Target, a bacterial ferrous iron transporter FeoA-like domain-containing protein (possibly a single domain): MMRSIPLAMAEVGEKISIQFVAGGRGLQQRLVSMGLNVGSEIEVIGKGAFGPVLITTGDTRLAIGAGMAEKIMVSPLNP

Starting antibody Fv: VH: EVTLKESGPALVKPTQTLTLTCTFSGFSLSASGVGVGWIRQPPGKALEWLANIWGIFIKVYNPSLKNRLTISKDTSKNQVVLTMTNMDPVDTATYYCARLDDGSLAVWGQGTMVTVSS VL: DIQMTQSPSSLSASVGDRVTITCLASEDISKYLAWYQQKPGKAPKLLIYAASSLQSGVPSRFSGSGSGTDYTLTISSLQPEDFATYYCQQQYDAAATFGGGTKVEIK

Co-folded model of the target and the binder:
């Protein structure tokens, strides 16, 4: 069984894919408005102990608020 | 010691573009979780967040002002620049820059007053 | 966007009083909330982050609590230097928003 973790728990440099969103349809729509979907491949490029997670999709760079990052479930792209 | 200082014009005419510079020292934007934010406060009114930048390229804007704001960083100068187009008298405010630590505005500049008037 | 509603907008209290300020978020912000103090003519100062974590150098009479949508800032024994306006700010979203502020006046 492949494990998923919250995006908030992913480490800087991890290459990951979005598996599902634990926050319902509203959060999914907000994710889509940022150009992200289930299956999106992303890399964490910055974060602190608390607060936003900074990511890249290759083409764009985004700040994911801490609350959203807790509800976006991800898994390693290349373990 | 961490410091930030805002600079720019004290007076801007309506429709003009405001350019503000935040000069900082004692930290680097390359550090994980560290950014710079811009906040304004009209006289006697509440704080209003404008924009954040993390690193050089990761930017978030107040949605109500998104089309008027541009935030950028010049790594060679330890400066963050905010540009706000089409200024109006309602934009008269004190403008602050501040260091973001994990999303909190941990250290603030002294602020610079910008008046928008003919 | 997440709206932050502070109450009261102002209050008067005596030195030594326990003061409580409330911040209500339009949606669950999971304790991602900061409190700031602003004295007249000065820049704001961070007091509390993550709803309840005290910023370094802030006196222990300040405390924060709450969860979900409801948050409070408490000053356990008001001092003359605590005369200021207090703002909450949600940290849940990367597009942060402030509350409208609470002015604390000394009787």
């Amino acid at each position: 069984m492949m494990r998923s973790i919250p995006l908030a728990m992913a480490e800087v440099g991890e290459k990951i894919s979005i598996q599902f969103v634990a926050g319902g349809r509203g959060l999914q729509q907000r994710l889509v408005s940022m150009g992200l979907n289930v299956g999106s491949e992303i890399e964490v490029i910055g974060k602190g102990a608390f607060g936003p997670v900074l990511i890249t999709t290759g083409d764009t760079r985004l700040a994911i608020g801490a609350g959203m990052a807790e509800k976006i479930m991800v898994s390693p792209l290349n373990p | 010691e961490v410091t930030l200082k805002e600079s720019g014009p004290a007076l801007v005419k309506p429709t003009q573009t405001l350019t503000l510079t935040c000069t900082f020292s004692g930290f680097s934007l390359s550090a994980s979780g560290v950014g710079v934010g811009w906040i304004r406060q009209p006289p006697g009114k509440a704080l209003e967040w404008l924009a954040n930048i993390w690193g050089i390229f990761i930017k978030v804007y107040n949605p109500s002002l998104k089309n008027r704001l541009t935030i950028s960083k010049d790594t060679s100068k330890n400066q963050v620049v905010l540009t706000m187009t089409n200024m109006d008298p309602v934009d008269t405010a004190t403008y602050y820059c501040a260091r973001l630590d994990d999303g909190s505005l941990a250290v603030w500049g002294q602020g610079t007053m910008v008046t928008v008037s003919s | 966007d997440i709206q932050m509603t502070q109450s009261p907008s102002s209050l008067s209290a005596s030195v030594g009083d326990r003061v409580t300020i409330t911040c209500l978020a339009s949606e669950d912000i999971s304790k991602y909330l900061a409190w700031y103090q602003q004295k007249p003519g000065k820049a704001p100062k961070l007091l509390i982050y993550a709803a309840s974590s005290l910023q370094s150098g802030v006196p222990s009479r300040f405390s924060g609590s709450g969860s979900g949508t409801d948050y409070t800032l408490t000053i356990s024994s008001l001092q003359p230097e605590d005369f200021a306006t207090y703002y909450c700010q949600q940290q849940y979203d990367a597009a942060a928003t402030f509350g409208g502020g609470t002015k604390v006046e000394i009787k």

The site centres on a target loop, Lys47 to Pro52, and the adjoining strands carrying Ile45, Leu54 and Arg61 to Ile64. Helices add Arg30, Ala66 to Met68, Glu70 and Lys71. Binder residues are marked VH or VL, and unmarked residues are the target's. Numbering is sequential along each chain. Every structure and outcome here comes from prediction, and nothing has been measured.

Variant 1 applies VH p.Gly103Tyr and VL p.Asp93Ala to the starting Fv, the initial working design. VH Gly103 grazes Pro52, and VL Asp93 forms a salt bridge with Arg30. The predicted effect is negative. No reliable pose emerges, so crowding near Pro52 and loss of the charge pair are only candidate causes.

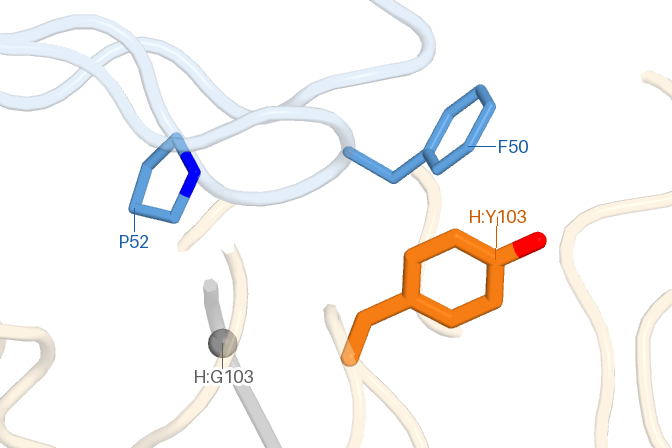
VH p.Gly103Tyr near Phe50 and Pro52, with the old side chain gray, the new one orange and target residues blue. Throughout, dashed lines are the polar contacts of just the one model drawn; the text goes by what most predictions agree on, which may be fewer bonds.

Variant 2 carries only VL p.Asp93Trp, replacing the acidic partner of Arg30. It comes out behind in the prediction. The placement of the tryptophan is uncertain, but a bulky, neutral ring cannot preserve a salt bridge, which may explain the result.

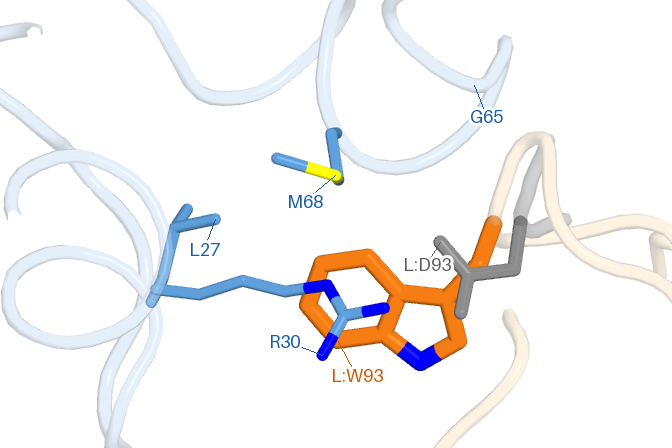
VL p.Asp93Trp beside Arg30, Gly65 and Met68.

Variant 3 pairs VH p.Asp102Thr with VL p.Tyr92Trp. VH Asp102 lies against Gly48 and Phe50 and hydrogen-bonds to the Ala49 backbone. VL Tyr92 rests on Gly67 and makes main-chain hydrogen bonds with Ala66 and Gly67. The pair is predicted to impair binding. Without a dependable structure, the cause stays open.

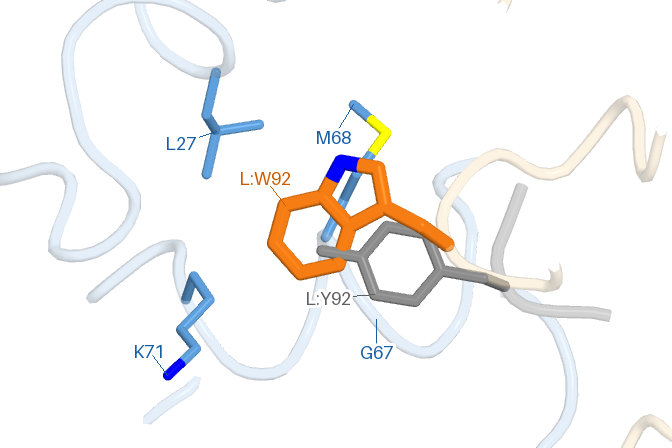
VL p.Tyr92Trp near Gly67, Met68 and Lys71.

Variant 4 combines VH p.Asp102Ser, VL p.Tyr32Trp and VL p.Tyr49Pro. VH Asp102 holds the target loop, while VL Tyr32 touches Phe50, Ala66, Gly67 and Glu70 and hydrogen-bonds to Glu70. The framework residue VL Tyr49 has no consistent contact. The prediction puts this variant behind. Its geometry is unresolved, though altered hydrogen bonding or a proline straining the framework could contribute.

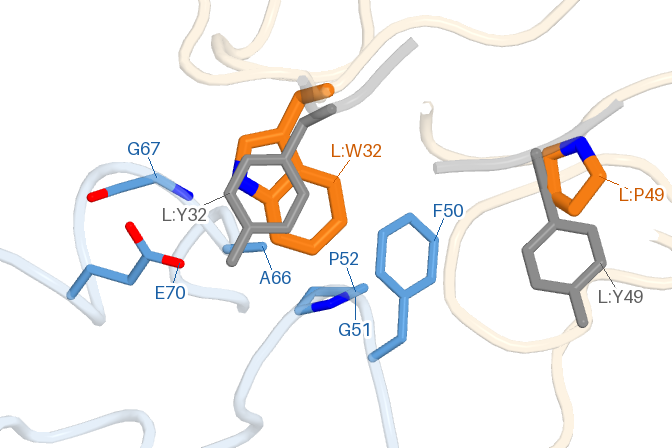
VL p.Tyr32Trp and VL p.Tyr49Pro overlaid on the earlier pose, near Phe50, Ala66 and Glu70.

Variant 5 introduces VH p.Gly33Tyr where the glycine only brushes Lys47 and Gly48. The predicted effect is strongly positive, and this becomes the working design. VH Tyr33 packs against Gly46, Lys47, Gly48, Gly51, Pro52 and Leu54 and hydrogen-bonds to the backbones of Gly51 and Pro52. VH Ile56 also gains contact with Ile45 and Leu54 and a backbone hydrogen bond to Arg61. The target's glycines leave its main chain exposed, which probably suits a flat ring tipped with a hydroxyl.

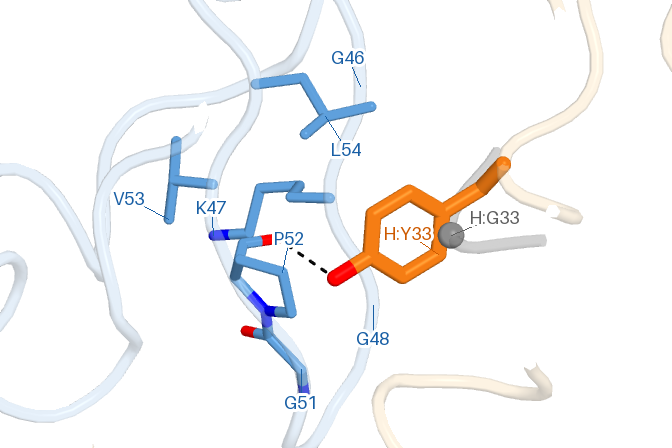
VH p.Gly33Tyr with Gly46 to Gly48, Gly51, Pro52 and Leu54.

Variant 6 makes VH p.Tyr33Asp, VH p.Leu105Phe and VL p.Tyr92Leu. VH Tyr33 covers the target loop, VH Leu105 has no stable contact, and VL Tyr92 now hydrogen-bonds to Lys71 as well as Ala66 and Gly67. The set is predicted to impair binding severely. No trustworthy pose is available, but removing two interface tyrosines is a plausible cause.

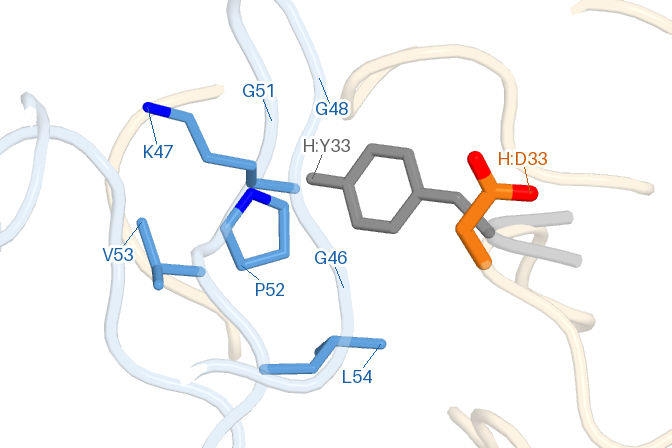
VH p.Tyr33Asp overlaid on the earlier pose, near Gly48, Pro52 and Leu54.

Variant 7 joins VH p.Ile58Val to VL p.Tyr92Phe. VH Ile58 sits on Leu54, Arg61, Leu62 and Ala63, while VL Tyr92 engages Ala66, Gly67 and Lys71. It comes out far behind in the prediction. One mutation trims a carbon and the other a hydroxyl, and the uncertain complex cannot separate their effects.

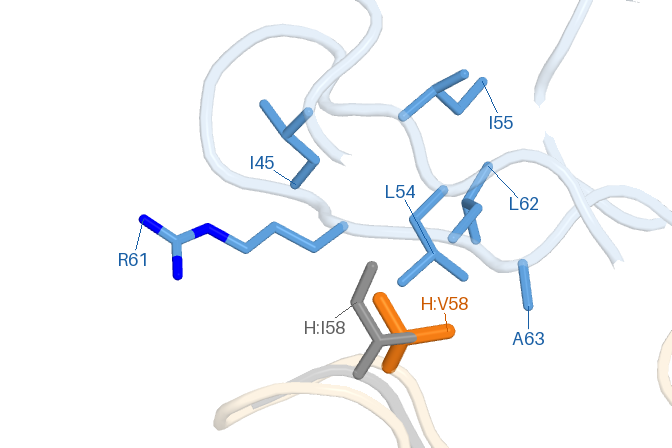
VH p.Ile58Val overlaid on the earlier pose, near Leu54 and Arg61 to Ala63.

Variant 8 carries VH p.Ile56Ala, VH p.Ile58Val and VL p.Asp93Glu. VH Ile56 contacts Ile45, Leu54 and Arg61, VH Ile58 lies on the neighbouring strand surface, and VL Asp93 pairs with Arg30. The combination is predicted to improve binding, and all three mutations enter the working design. VH Ala56 loses Leu54 but keeps Ile45 and the backbone bond to Arg61. VH Val58 touches the same residues as before, and VL Glu93 retains the salt bridge. Smaller hydrophobic groups and a longer acid may ease the fit, though no mutation can be credited alone.

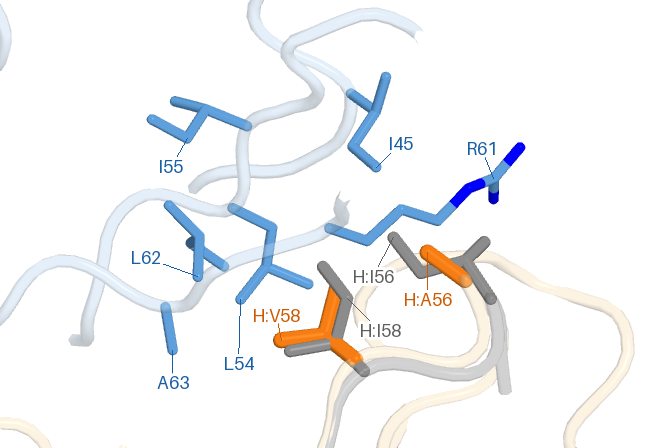
VH p.Ile56Ala and VH p.Ile58Val with Ile45, Leu54 and Arg61 to Ala63.

Variant 9 brings together VH p.Ala56Asp, VL p.Tyr92Leu and VL p.Glu93Ser. VH Ala56 meets Ile45 and Arg61, VL Tyr92 meets Ala66, Gly67 and Lys71, and VL Glu93 pairs with Arg30. The predicted effect is strongly negative. The new contacts are unknown, but a charge beside Ile45 or the loss of polar partners for Lys71 and Arg30 could be costly.

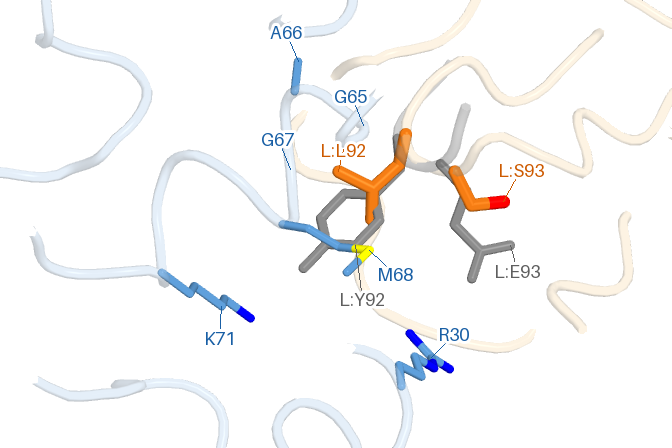
VL p.Tyr92Leu and VL p.Glu93Ser overlaid on the earlier pose, near Arg30, Gly67 and Lys71.

Variant 10 isolates VL p.Tyr92Phe, at the tyrosine that bonds to Ala66, Gly67 and Lys71. The prediction places it far behind. VL Phe92 packs against Gly67, Met68 and Lys71, but the Lys71 hydrogen bond disappears and the main-chain bonds shift to Gly67 and Met68. VH Phe57 gains contact with Arg61, while VH Ser32 loses its bond to Ile45 and VH Ala56 releases Ile45 and Arg61. The hydroxyl appears to help position the whole Fv, and its absence may also explain variant 7.

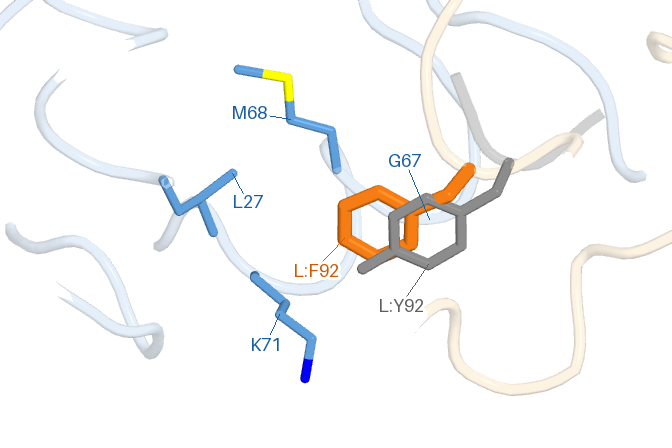
VL p.Tyr92Phe beside Gly67, Met68 and Lys71.

Variant 11 has VL p.Tyr92Ser and VL p.Ala94Trp. VL Tyr92 lies at the start of the Lys71 helix, and VL Ala94 touches Ala63. Together they are predicted to impair binding greatly. The complex cannot be placed reliably, though serine may be too short to reach Lys71 and tryptophan too large beside Ala63.

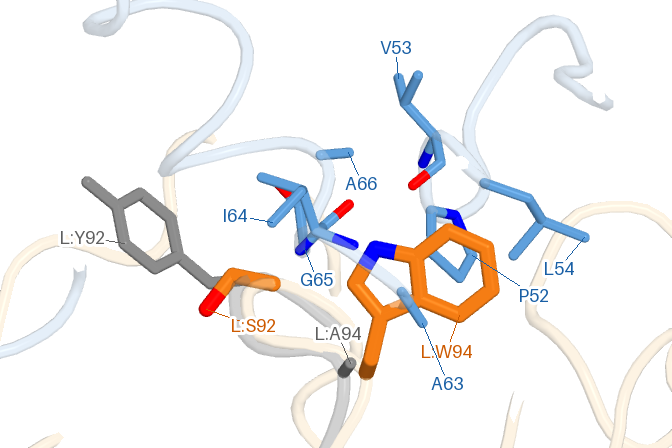
VL p.Tyr92Ser and VL p.Ala94Trp overlaid on the earlier pose, near Pro52 and Ala63 to Ala66.

Variant 12 combines VH p.Ala56Trp, VL p.Tyr92Gln and VL p.Glu93Trp. The outgoing residues contact Ile45 and Arg61, the Lys71 helix, and Arg30, respectively. The predicted effect is large and negative. With no dependable pose, loss of the tyrosine and the salt bridge is only a possible explanation.

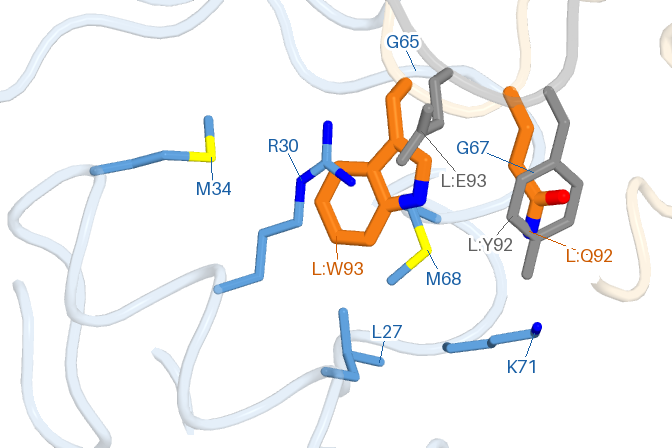
VL p.Tyr92Gln and VL p.Glu93Trp with Arg30, Gly67, Met68 and Lys71.

Variant 13 makes VH p.Ser32Trp at a serine that hydrogen-bonds to the Ile45 backbone. It comes out far behind in the prediction. VH Trp32 lies against Ile45 and Gly46 without that bond. VH Ala56 loses its hold on Ile45 and Arg61, while VH Phe57 gains contact with Arg61. The large ring probably displaces the neighbouring binder loop.

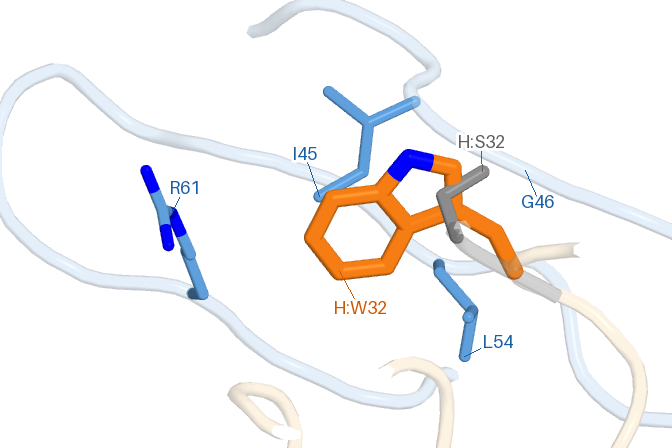
VH p.Ser32Trp near Ile45, Gly46, Leu54 and Arg61.

Variant 14 pairs VH p.Phe57Asp with VL p.Ala96Tyr. VH Phe57 only skims Arg61, and VL Ala96 has no persistent target contact. The predicted effect is positive, and both join the working design. VH Asp57 still only skims Arg61, and VL Tyr96 grazes Pro52, while VH Ser32 and VH Ala56 lose their links to Ile45. These contacts do not explain the gain, although longer-range attraction between the aspartate and Arg61 is conceivable.

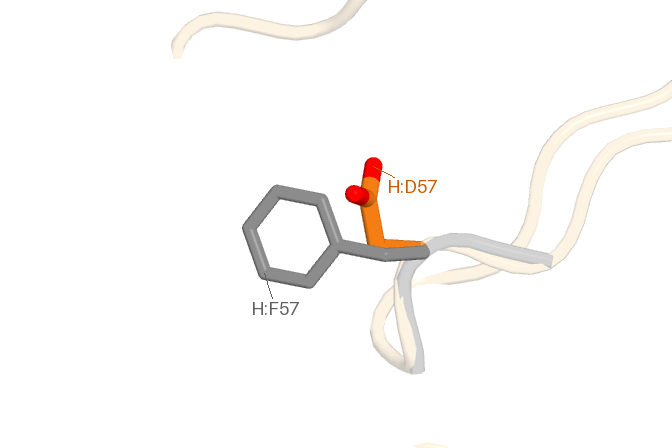
VH p.Phe57Asp, with no target residue close enough to draw.

Variant 15 carries VH p.Tyr33Asp, VH p.Ala56Trp and VL p.Tyr92Phe. VH Tyr33 spans Gly46 to Gly48, Pro52 and Leu54, VH Ala56 bonds to Arg61, and VL Tyr92 bonds to Ala66, Gly67 and Lys71. The set is predicted to impair binding. VH Asp33 touches only Gly48, and VL Phe92 keeps its main-chain bonds but loses Lys71. VH Trp56 retains the Arg61 bond and adds Ile45, and VL Phe92 and VL Glu93 both reach Met68. These additions apparently fail to offset the two missing tyrosines.

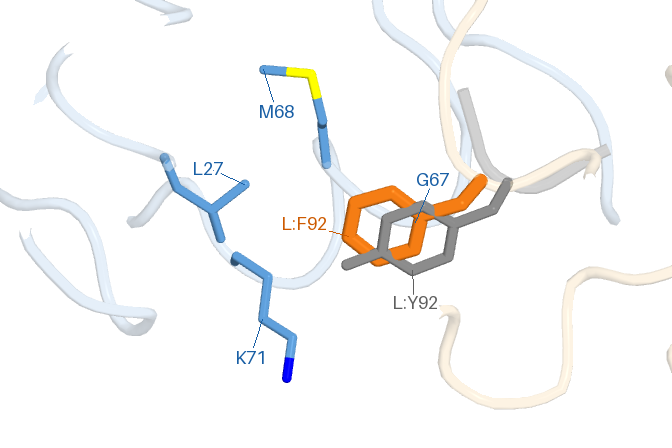
VL p.Tyr92Phe with Leu27, Gly67, Met68 and Lys71.

Variant 16 introduces VH p.Val60Leu, where the valine lightly touches Ala63. The predicted effect is neutral, and the working design keeps valine. VH Leu60 makes no lasting contact, suggesting a peripheral position.

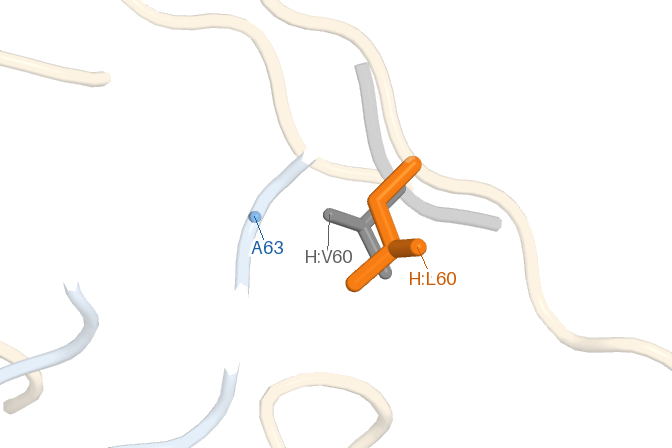
VH p.Val60Leu near Ala63.

Variant 17 makes VL p.Glu27Asp at a glutamate that forms a salt bridge with Arg30. It comes out about level in the prediction and is not carried forward. The shorter VL Asp27 loses the bridge, which seems dispensable, perhaps because VL Glu93 also pairs with Arg30.

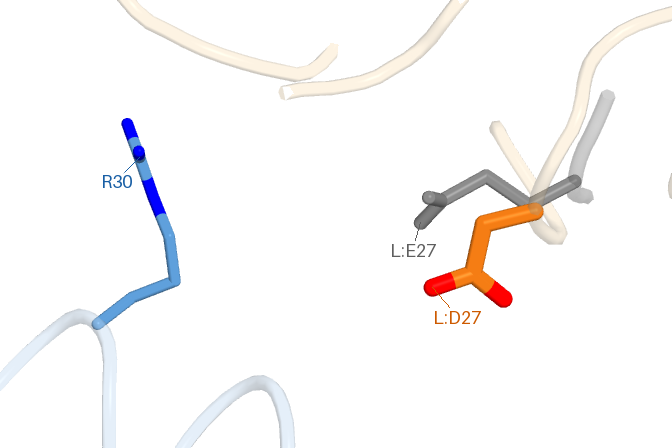
VL p.Glu27Asp near Arg30.

The best design overall is variant 14, which has a confidently modelled interface and comes out far ahead of the start in the prediction. It carries p.Gly33Tyr, p.Ile56Ala, p.Phe57Asp and p.Ile58Val in VH, and p.Asp93Glu and p.Ala96Tyr in VL.

Final Fv: VH: EVTLKESGPALVKPTQTLTLTCTFSGFSLSASYVGVGWIRQPPGKALEWLANIWGADVKVYNPSLKNRLTISKDTSKNQVVLTMTNMDPVDTATYYCARLDDGSLAVWGQGTMVTVSS VL: DIQMTQSPSSLSASVGDRVTITCLASEDISKYLAWYQQKPGKAPKLLIYAASSLQSGVPSRFSGSGSGTDYTLTISSLQPEDFATYYCQQQYEAAYTFGGGTKVEIK

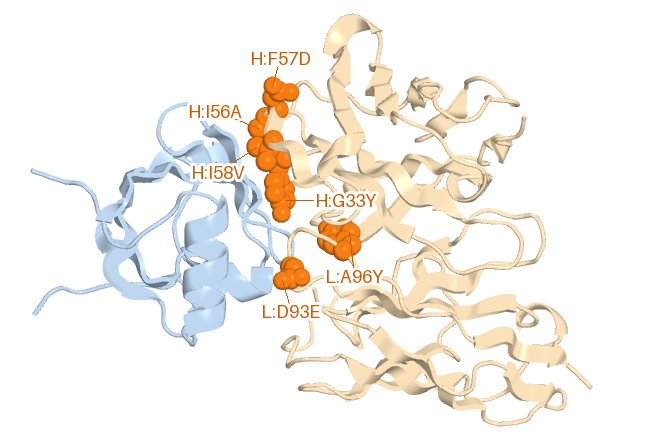
The final complex, with the target pale blue, the binder pale orange and side chains that differ from the start as orange spheres.

The predictions favor two tyrosines most clearly: VH Tyr33 across the glycine-rich loop, and VL Tyr92 with its hydroxyl available to Lys71. They also favor an acid at VL position 93, facing Arg30. On the target strands, VH Trp54, VH Val58 and VL Ala94 supply hydrophobic contact, while VH Ala56 bonds to Arg61 through its backbone. VH Asp102 grips the loop backbone, VL Tyr49 and VL Ala50 meet Phe50, and VL Tyr32 bonds to Glu70, although no single mutation tests these supporting residues. The changes to avoid are great bulk at VH position 32, loss of the acid at VL position 93, and replacement of either key tyrosine, even by phenylalanine at VL position 92.